How does an antibody grip a surface where acidic side chains, which prefer water, surround a small nonpolar patch? That is the problem posed by this site on a ferredoxin from Bacillaceae. Every structure and outcome here is a computed prediction, untested in the laboratory.

Target sequence: MMPYFTWVDKETCIACGLCGAIAENVFDYDDEGLAYGKLDCNKGTSPIPTEDEEEFMEAYESCPTESIKKQSSPYR

Starting antibody Fv: VH: QVQLKESGPGLVAPSQSLSITCTVSGFSLTISEVHWVRQPPGKGLEWLGVIWIRGRPHYNSALMSRVSISKDNSKSQVFLKMKSLQTDDTAMYYCARTHFDTKVIGGQSLYWGQGTSVTVSS VL: QAVVTQESALTTSPGETVTLTCRSSTGAITDRHLPNWVQEKPDHLFTGLIGGTSNRMPGVPARFSGSLIGDKAALTITGAQTEDEAIYFCALRYKSAWVFGGGTKLTVL

In silico complex, binder last:
Amino acid sequence: MMPYFTWVDKETCIACGLCGAIAENVFDYDDEGLAYGKLDCNKGTSPIPTEDEEEFMEAYESCPTESIKKQSSPYR
Amino acid sequence: QVQLKESGPGLVAPSQSLSITCTVSGFSLTISEVHWVRQPPGKGLEWLGVIWIRGRPHYNSALMSRVSISKDNSKSQVFLKMKSLQTDDTAMYYCARTHFDTKVIGGQSLYWGQGTSVTVSS
Amino acid sequence: QAVVTQESALTTSPGETVTLTCRSSTGAITDRHLPNWVQEKPDHLFTGLIGGTSNRMPGVPARFSGSLIGDKAALTITGAQTEDEAIYFCALRYKSAWVFGGGTKLTVL
Repeated sequence: MMPYFTWVDKETCIACGLCGAIAENVFDYDDEGLAYGKLDCNKGTSPIPTEDEEEFMEAYESCPTESIKKQSSPYR
Repeated sequence: QVQLKESGPGLVAPSQSLSITCTVSGFSLTISEVHWVRQPPGKGLEWLGVIWIRGRPHYNSALMSRVSISKDNSKSQVFLKMKSLQTDDTAMYYCARTHFDTKVIGGQSLYWGQGTSVTVSS
Repeated sequence: QAVVTQESALTTSPGETVTLTCRSSTGAITDRHLPNWVQEKPDHLFTGLIGGTSNRMPGVPARFSGSLIGDKAALTITGAQTEDEAIYFCALRYKSAWVFGGGTKLTVL
């Protein structure tokens, strides 16, 4: 099973509060309430730990603006 | 204007299955999640599950063996199915949409359907 | 599983200020629980009032306000009116679910 990598597009994030509620070990919020991937300062370079994958996938599926990005290899 | 309208069978015999359709207007199922909630007579509200914008459902763990939620985006319909009904499944059944207010940090607001009554009786 | 607790019943009079509270078995309620308040009126009519701690939903009278007070979420009605007689539910977001309180029956005499 390949690990996932993630980052949040802050230009499209609406600060809804959902992703951090679902996947608190993967996402947090900045001072403006915008979500970011907390493993790697939103860079998408750290693999999501296996124990966090289920909650991450739920958060990814729930994002109302599709601002959470996902792929099976590191972002640059 | 946002509207949700539930349509169900009214009366169901024990051990039979329930199908309820939630028809929505004023918003797209491609950008909004929809929840199912029920209220037994004289009791509180029980969350049954959600269907996400991408079509993945998530269920109340106590009920997940009996509950199925699906949708048809092109028809603006969300479906609740429950099997093996018993008399304690008698309730008002609601669909509810979470609206995400872009002007408010953490702005998540519930918009409710009118509800449909389901009685489980022999 | 989180248990959300509300007063079962409160009585007030027209013009009075009344505060309904919502408490969680998991600890303090914060903005991250996205507290919502919902009004139920006769024939099972549910209307959202507050969508995220203090965010008043469109069309909701200004006398309704939401807040966090200590560890609890609160709905305050400033200058209660007779049409405010209803059942009020709080809802908290726990992961994918909305978890509801048992509801407070507000009587306005």

Binder residues are marked HC (heavy chain) or LC (light chain), and unmarked residues belong to the target. Numbering runs sequentially along each chain, without an antibody scheme. At the start, the third HC loop covers I14, C16, L18 and P64, the second meets the helix bearing E58 and E61, and LC loops reach D28 and E55. Each round mutates the incumbent, the best design so far, and is compared with it.

## Round 1

Problem: What follows from LC R to Y at position 32 and S to H at position 96?

Solution: The calculation strongly disfavors the pair. LC R32 forms a salt bridge with D28 and lies against Y29, while LC S96 grazes I22 and E58. The variant has no reliable pose, so the cost of losing that charge pair is only an inference.

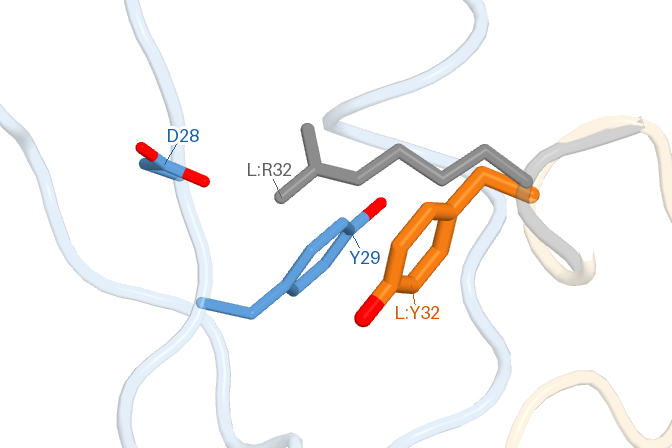
LC R to Y at position 32, overlaid on the earlier pose, with the old side chain gray, the new orange, and target D28 and Y29 blue. In every panel, a dashed line is a polar contact in that particular model; the text follows the consensus of the predictions, so the two can differ.

## Round 2

Problem: How do HC F to M at position 100 and T to Q at position 102 fare?

Solution: They are disfavored. HC F100 covers I14, C16, L18 and P64, and HC T102 touches I14. Flexible methionine may cover this patch less well than a ring, but the variant cannot be placed confidently.

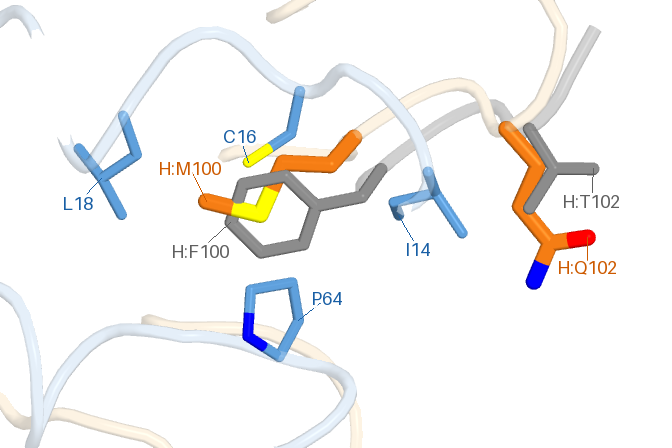
HC F to M at position 100 and T to Q at position 102, near I14, C16, L18 and P64.

## Round 3

Problem: What about HC R to W at position 54 with T to V at position 102?

Solution: This variant is heavily disfavored. HC R54 rests against Y60, E61 and E66, so tryptophan removes a positive charge beside acids. Valine removes a hydroxyl near I14. Without a dependable pose, either could be responsible.

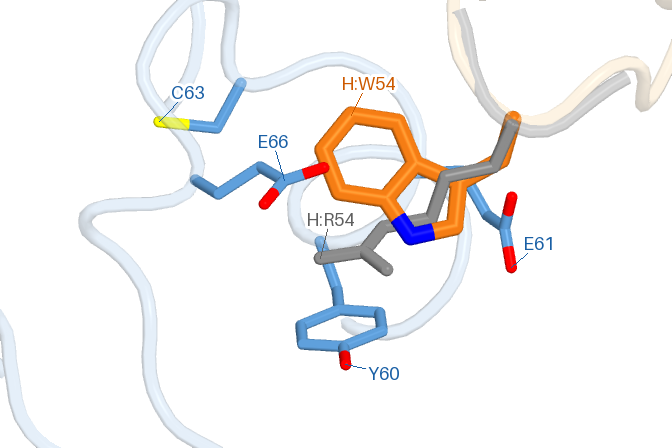
HC R to W at position 54, overlaid on the earlier pose near Y60, E61 and E66.

## Round 4

Problem: What comes of HC V to I at position 104, with LC N to D at position 55 and S to R at position 96?

Solution: The calculation disfavors them by a wide margin. HC V104 skims A15, LC S96 skims I22 and E58, and LC N55 has no lasting contact. These sparse contacts do not explain the result, and the new pose is uncertain.

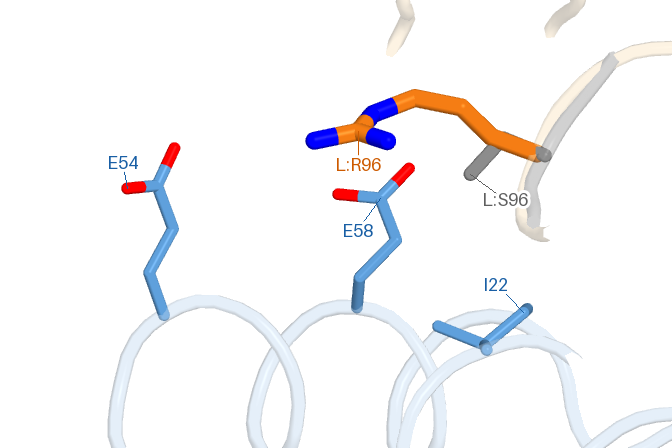
LC S to R at position 96, overlaid on the earlier pose near I22, E54 and E58.

## Round 5

Problem: What happens with HC I to K at position 53 and LC R to L at position 93?

Solution: The pair is favored and becomes the incumbent. Where HC I53 rests on P64, lysine hydrogen-bonds to that residue's backbone and forms a salt bridge with E66. LC position 93 trades contact with L18 for A21, a plausible nonpolar partner for leucine. Elsewhere, LC K95 gains a salt bridge with E24, while HC W52 leaves I22. Neither mutation can be credited alone.

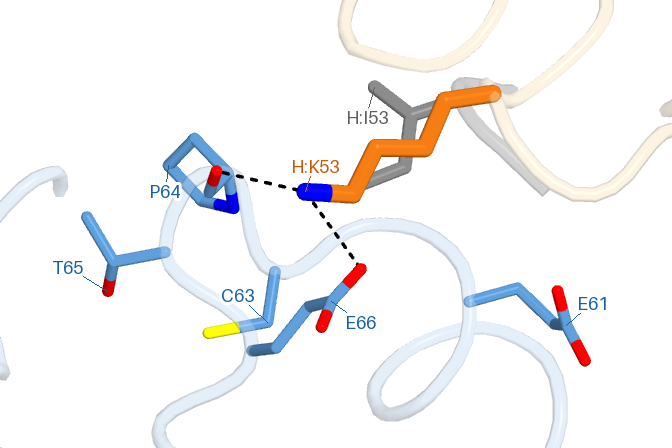
HC I to K at position 53, near P64 and E66.

## Round 6

Problem: How do HC F to L at position 100 and I to V at position 105 compare with the incumbent?

Solution: The calculation disfavors them. HC L100 keeps P64 but gives up I14, C16 and L18. HC V105 only brushes A15, whereas isoleucine contacts A15 and G33. HC Q108 also loses its hydrogen bond to the C16 backbone. The smaller side chains probably leave the patch underfilled.

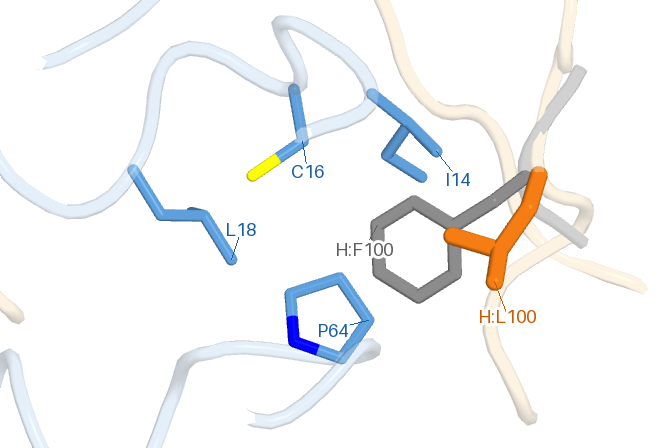
HC F to L at position 100, near I14, C16, L18 and P64.

## Round 7

Problem: What results from HC W to T at position 52, K to I at position 53 and I to R at position 105?

Solution: The set is strongly disfavored, with no trustworthy pose. HC W52 hydrogen-bonds to E58 and lies against E61 and S62, a span threonine is unlikely to cover. The mutations also remove the HC K53 salt bridge and introduce charge at a position facing uncharged A15 and G33.

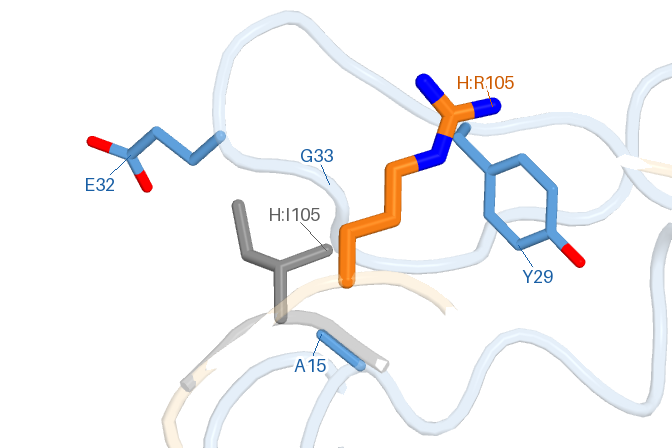
HC I to R at position 105, near A15, Y29, E32 and G33.

## Round 8

Problem: What of HC W to F at position 52 and I to S at position 105, with LC S to R at position 96?

Solution: These are sharply disfavored, and their placement is unresolved. Phenylalanine lacks the ring NH that tryptophan offers E58, serine gives A15 and G33 less surface, and arginine may crowd I22. Any of these could contribute.

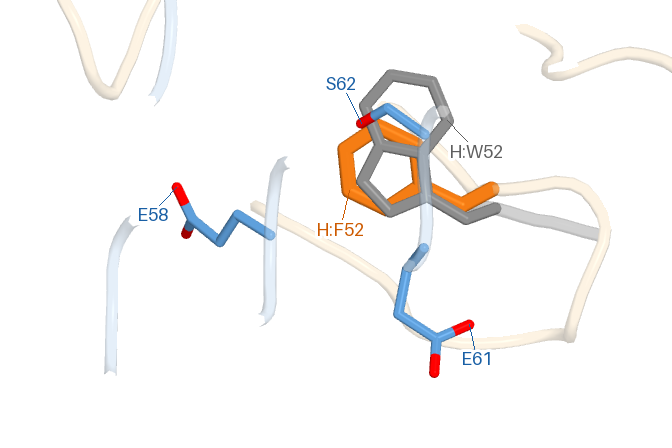
HC W to F at position 52, near E58, E61 and S62.

## Round 9

Problem: How does HC K to N at position 53 fare with LC R to L at position 32 and L to D at position 93?

Solution: The calculation strongly disfavors the combination. It removes salt-bridge partners of E66 and D28 and replaces the leucine on A21 with an acid. A more negative binder plausibly suits this acidic target poorly, though no firm pose emerges.

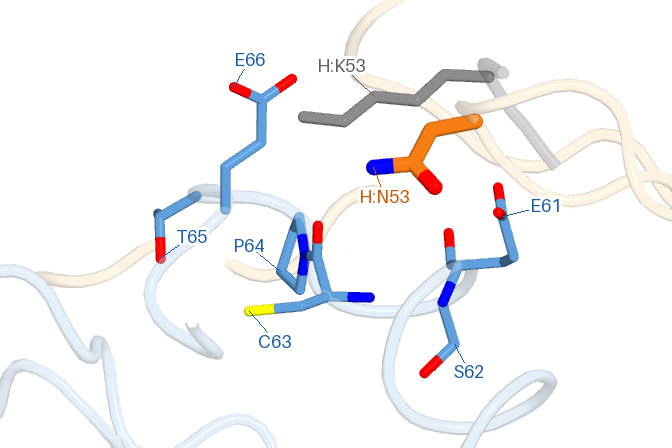
HC K to N at position 53, overlaid on the earlier pose near P64 and E66.

## Round 10

Problem: What do HC R to W at position 56 and LC K to H at position 95 do?

Solution: They are disfavored. HC W56 keeps contact with M57 and E61 but loses salt bridges to E54 and E58. LC H95 exchanges salt bridges with E24 and E55 for hydrogen bonds to E55 and the I22 backbone. HC H58 and LC S96 gain hydrogen bonds to E58, apparently too little to offset the lost charges.

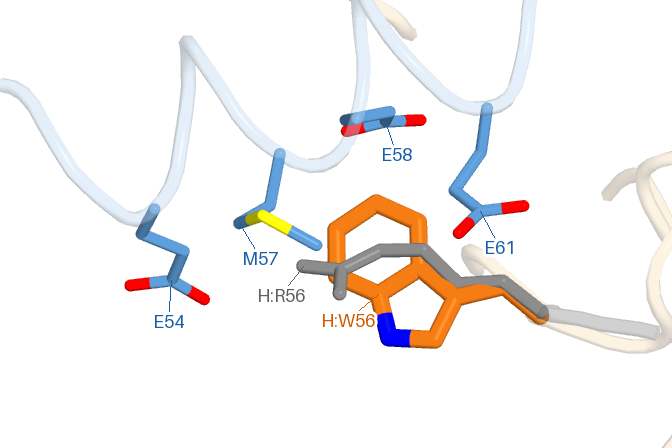
HC R to W at position 56, near E54, M57, E58 and E61.

## Round 11

Problem: What follows from HC R to Y at position 56, T to D at position 102 and I to P at position 105?

Solution: The result is heavily disfavored. Tyrosine touches E58 and E61 without arginine's salt bridges, aspartate sets a charge against nonpolar I14, and proline loses G33 and merely grazes I14, A15 and E32. The HC Q108 bond to C16 and the LC L93 contact with A21 also vanish, suggesting a wider disturbance.

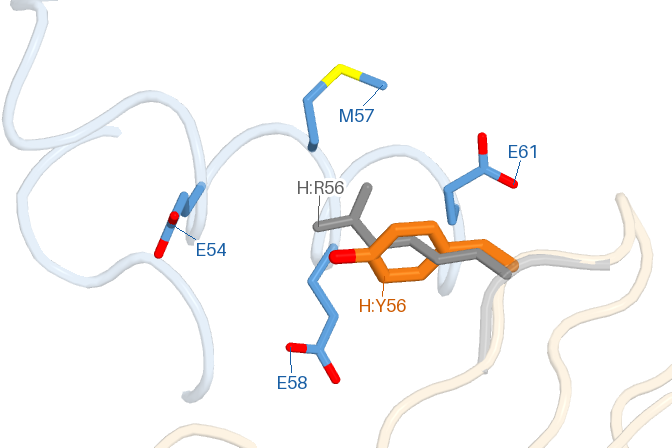
HC R to Y at position 56, near E54, M57, E58 and E61.

## Round 12

Problem: What about HC G to Y at position 106 and LC L to I at position 93?

Solution: The calculation disfavors this pair. HC Y106 retains the backbone hydrogen bond with A15 and adds contact with G17 and Y29, but LC I93 scarcely reaches A21, where leucine sits snugly. Either glycine's flexibility or leucine's shape may matter more than the added surface.

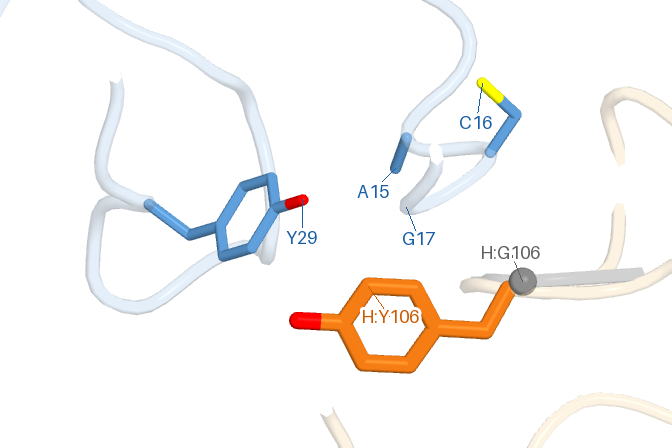
HC G to Y at position 106, near A15, G17 and Y29.

## Round 13

Problem: How do HC P to V at position 57 and I to L at position 105 fare?

Solution: The calculation is about indifferent, and the incumbent stays. HC V57 loses a faint contact with E58, and HC L105 keeps A15 but not G33. HC R56 trades its E58 salt bridge for one with E61. Gains and losses seem to balance.

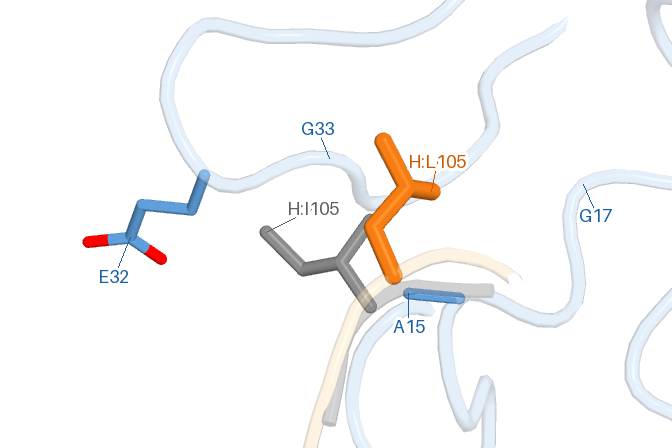
HC I to L at position 105, near A15 and G33.

## Round 14

Problem: What comes of HC W to T at position 52 and K to G at position 103, with LC S to G at position 96?

Solution: They are strongly disfavored and yield no credible pose. The ring against E58, E61 and S62 is gone, as is the serine against I22 and E58. HC K103 has no persistent contact, though new glycines could loosen the loops.

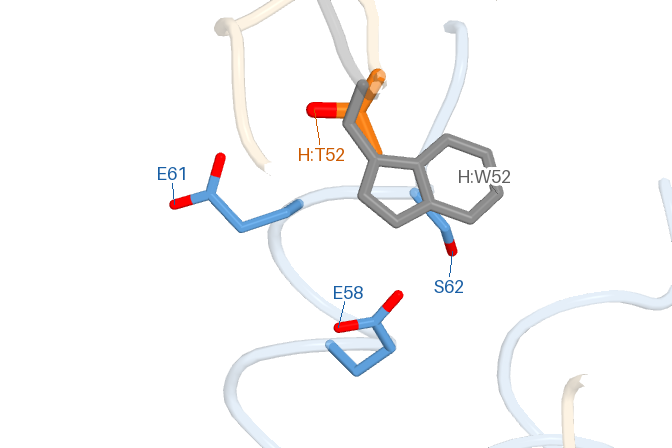
HC W to T at position 52, overlaid on the earlier pose near E58, E61 and S62.

## Round 15

Problem: What happens with HC K to I at position 53 and I to F at position 105?

Solution: The calculation favors the pair, and both are carried forward. HC F105 leaves A15, keeps G33 and reaches G17 and Y29, where a flat ring plausibly suits the glycines' exposed backbone. HC I53 rests on P64 and E66 without lysine's polar bonds. Those bonds therefore appear dispensable, although this round cannot separate the mutations.

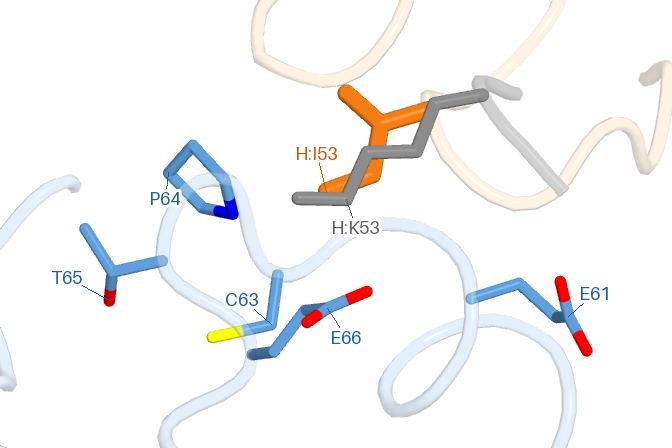
HC K to I at position 53, near P64 and E66.

## Round 16

Problem: What results from HC E to D at position 33, R to K at position 56 and F to Y at position 100?

Solution: This set is favored and becomes the incumbent. HC Y100 adds L18 to phenylalanine's contacts with I14, C16 and P64, while HC D33 loses a glancing contact with L18. HC K56 keeps E61 but drops M57 and the E58 salt bridge. Fuller coverage of the nonpolar patch may help, but no mutation is isolated.

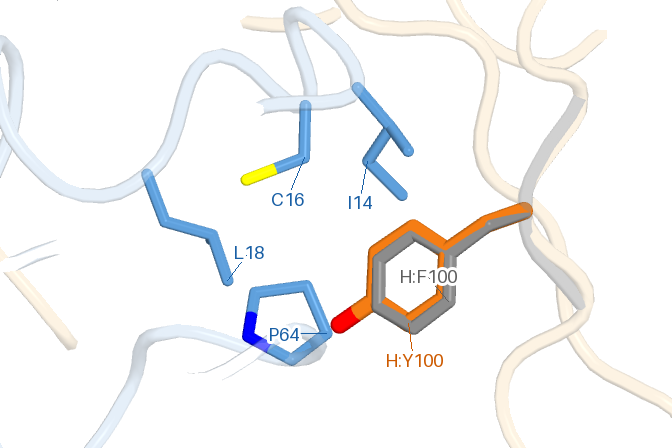
HC F to Y at position 100, near I14, C16, L18 and P64.

## Round 17

Problem: What do HC K to R at position 56 and LC L to F at position 34 do?

Solution: They are disfavored by the calculation. Arginine adds a salt bridge with E54, a backbone hydrogen bond with E61 and contact with M57 and E58. LC F34 touches G17 as leucine does, while LC L93 loses A21. The larger ring may displace its neighbors, but the contacts do not clearly explain the outcome.

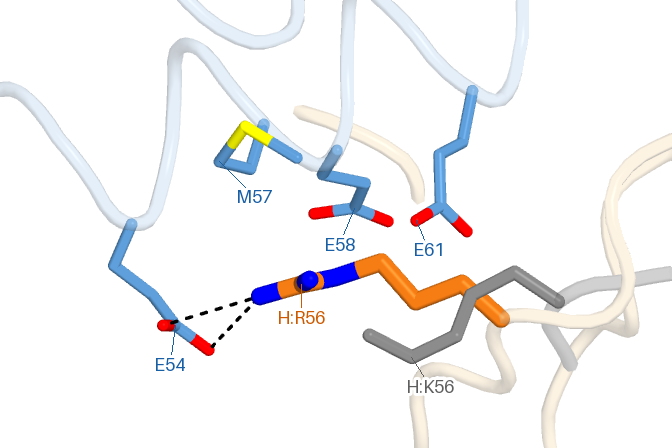
HC K to R at position 56, near E54, M57, E58 and E61.

## What does this target want?

The best design comes from round 16. The calculation strongly favors it over the start, and its predicted interface is confident. It carries HC E to D at position 33, R to K at position 56, F to Y at position 100 and I to F at position 105, plus LC R to L at position 93.

Final sequence: VH: QVQLKESGPGLVAPSQSLSITCTVSGFSLTISDVHWVRQPPGKGLEWLGVIWIRGKPHYNSALMSRVSISKDNSKSQVFLKMKSLQTDDTAMYYCARTHYDTKVFGGQSLYWGQGTSVTVSS VL: QAVVTQESALTTSPGETVTLTCRSSTGAITDRHLPNWVQEKPDHLFTGLIGGTSNRMPGVPARFSGSLIGDKAALTITGAQTEDEAIYFCALLYKSAWVFGGGTKLTVL

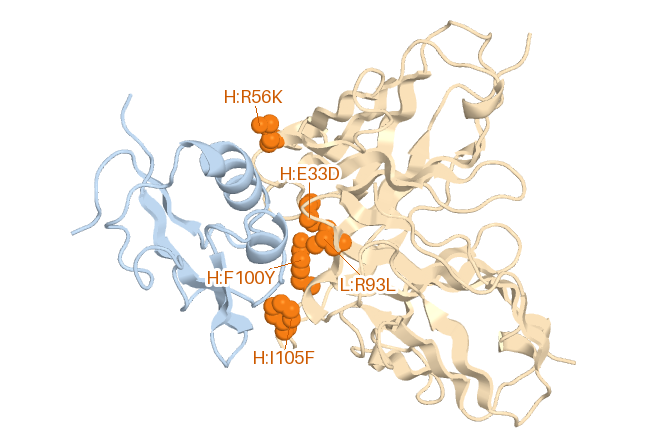
The final complex, with the target pale blue, the binder pale orange and side chains that differ from the start as orange spheres.

Because mutations come in groups, each position's preference is inferred. The predictions favor aromatic rings at the center: HC Y100 over I14, C16, L18 and P64, HC F105 against G17, Y29 and G33, and HC W52 hydrogen-bonded to E58. HC G106 and HC Q108 hold the target backbone at A15 and C16, and LC L93 supplies nonpolar contact with A21.

Around the acidic rim, they favor positive side chains: HC R54 by E66, HC K56 by E61, LC R32 by D28, and LC K95 by E24 and E55. HC position 53 accommodates isoleucine or lysine.

They disfavor designs that shrink the central rings, strip several rim charges, put acids against nonpolar I14 or A21, or replace the small LC S96. Extra contacts alone do not ensure better predicted binding.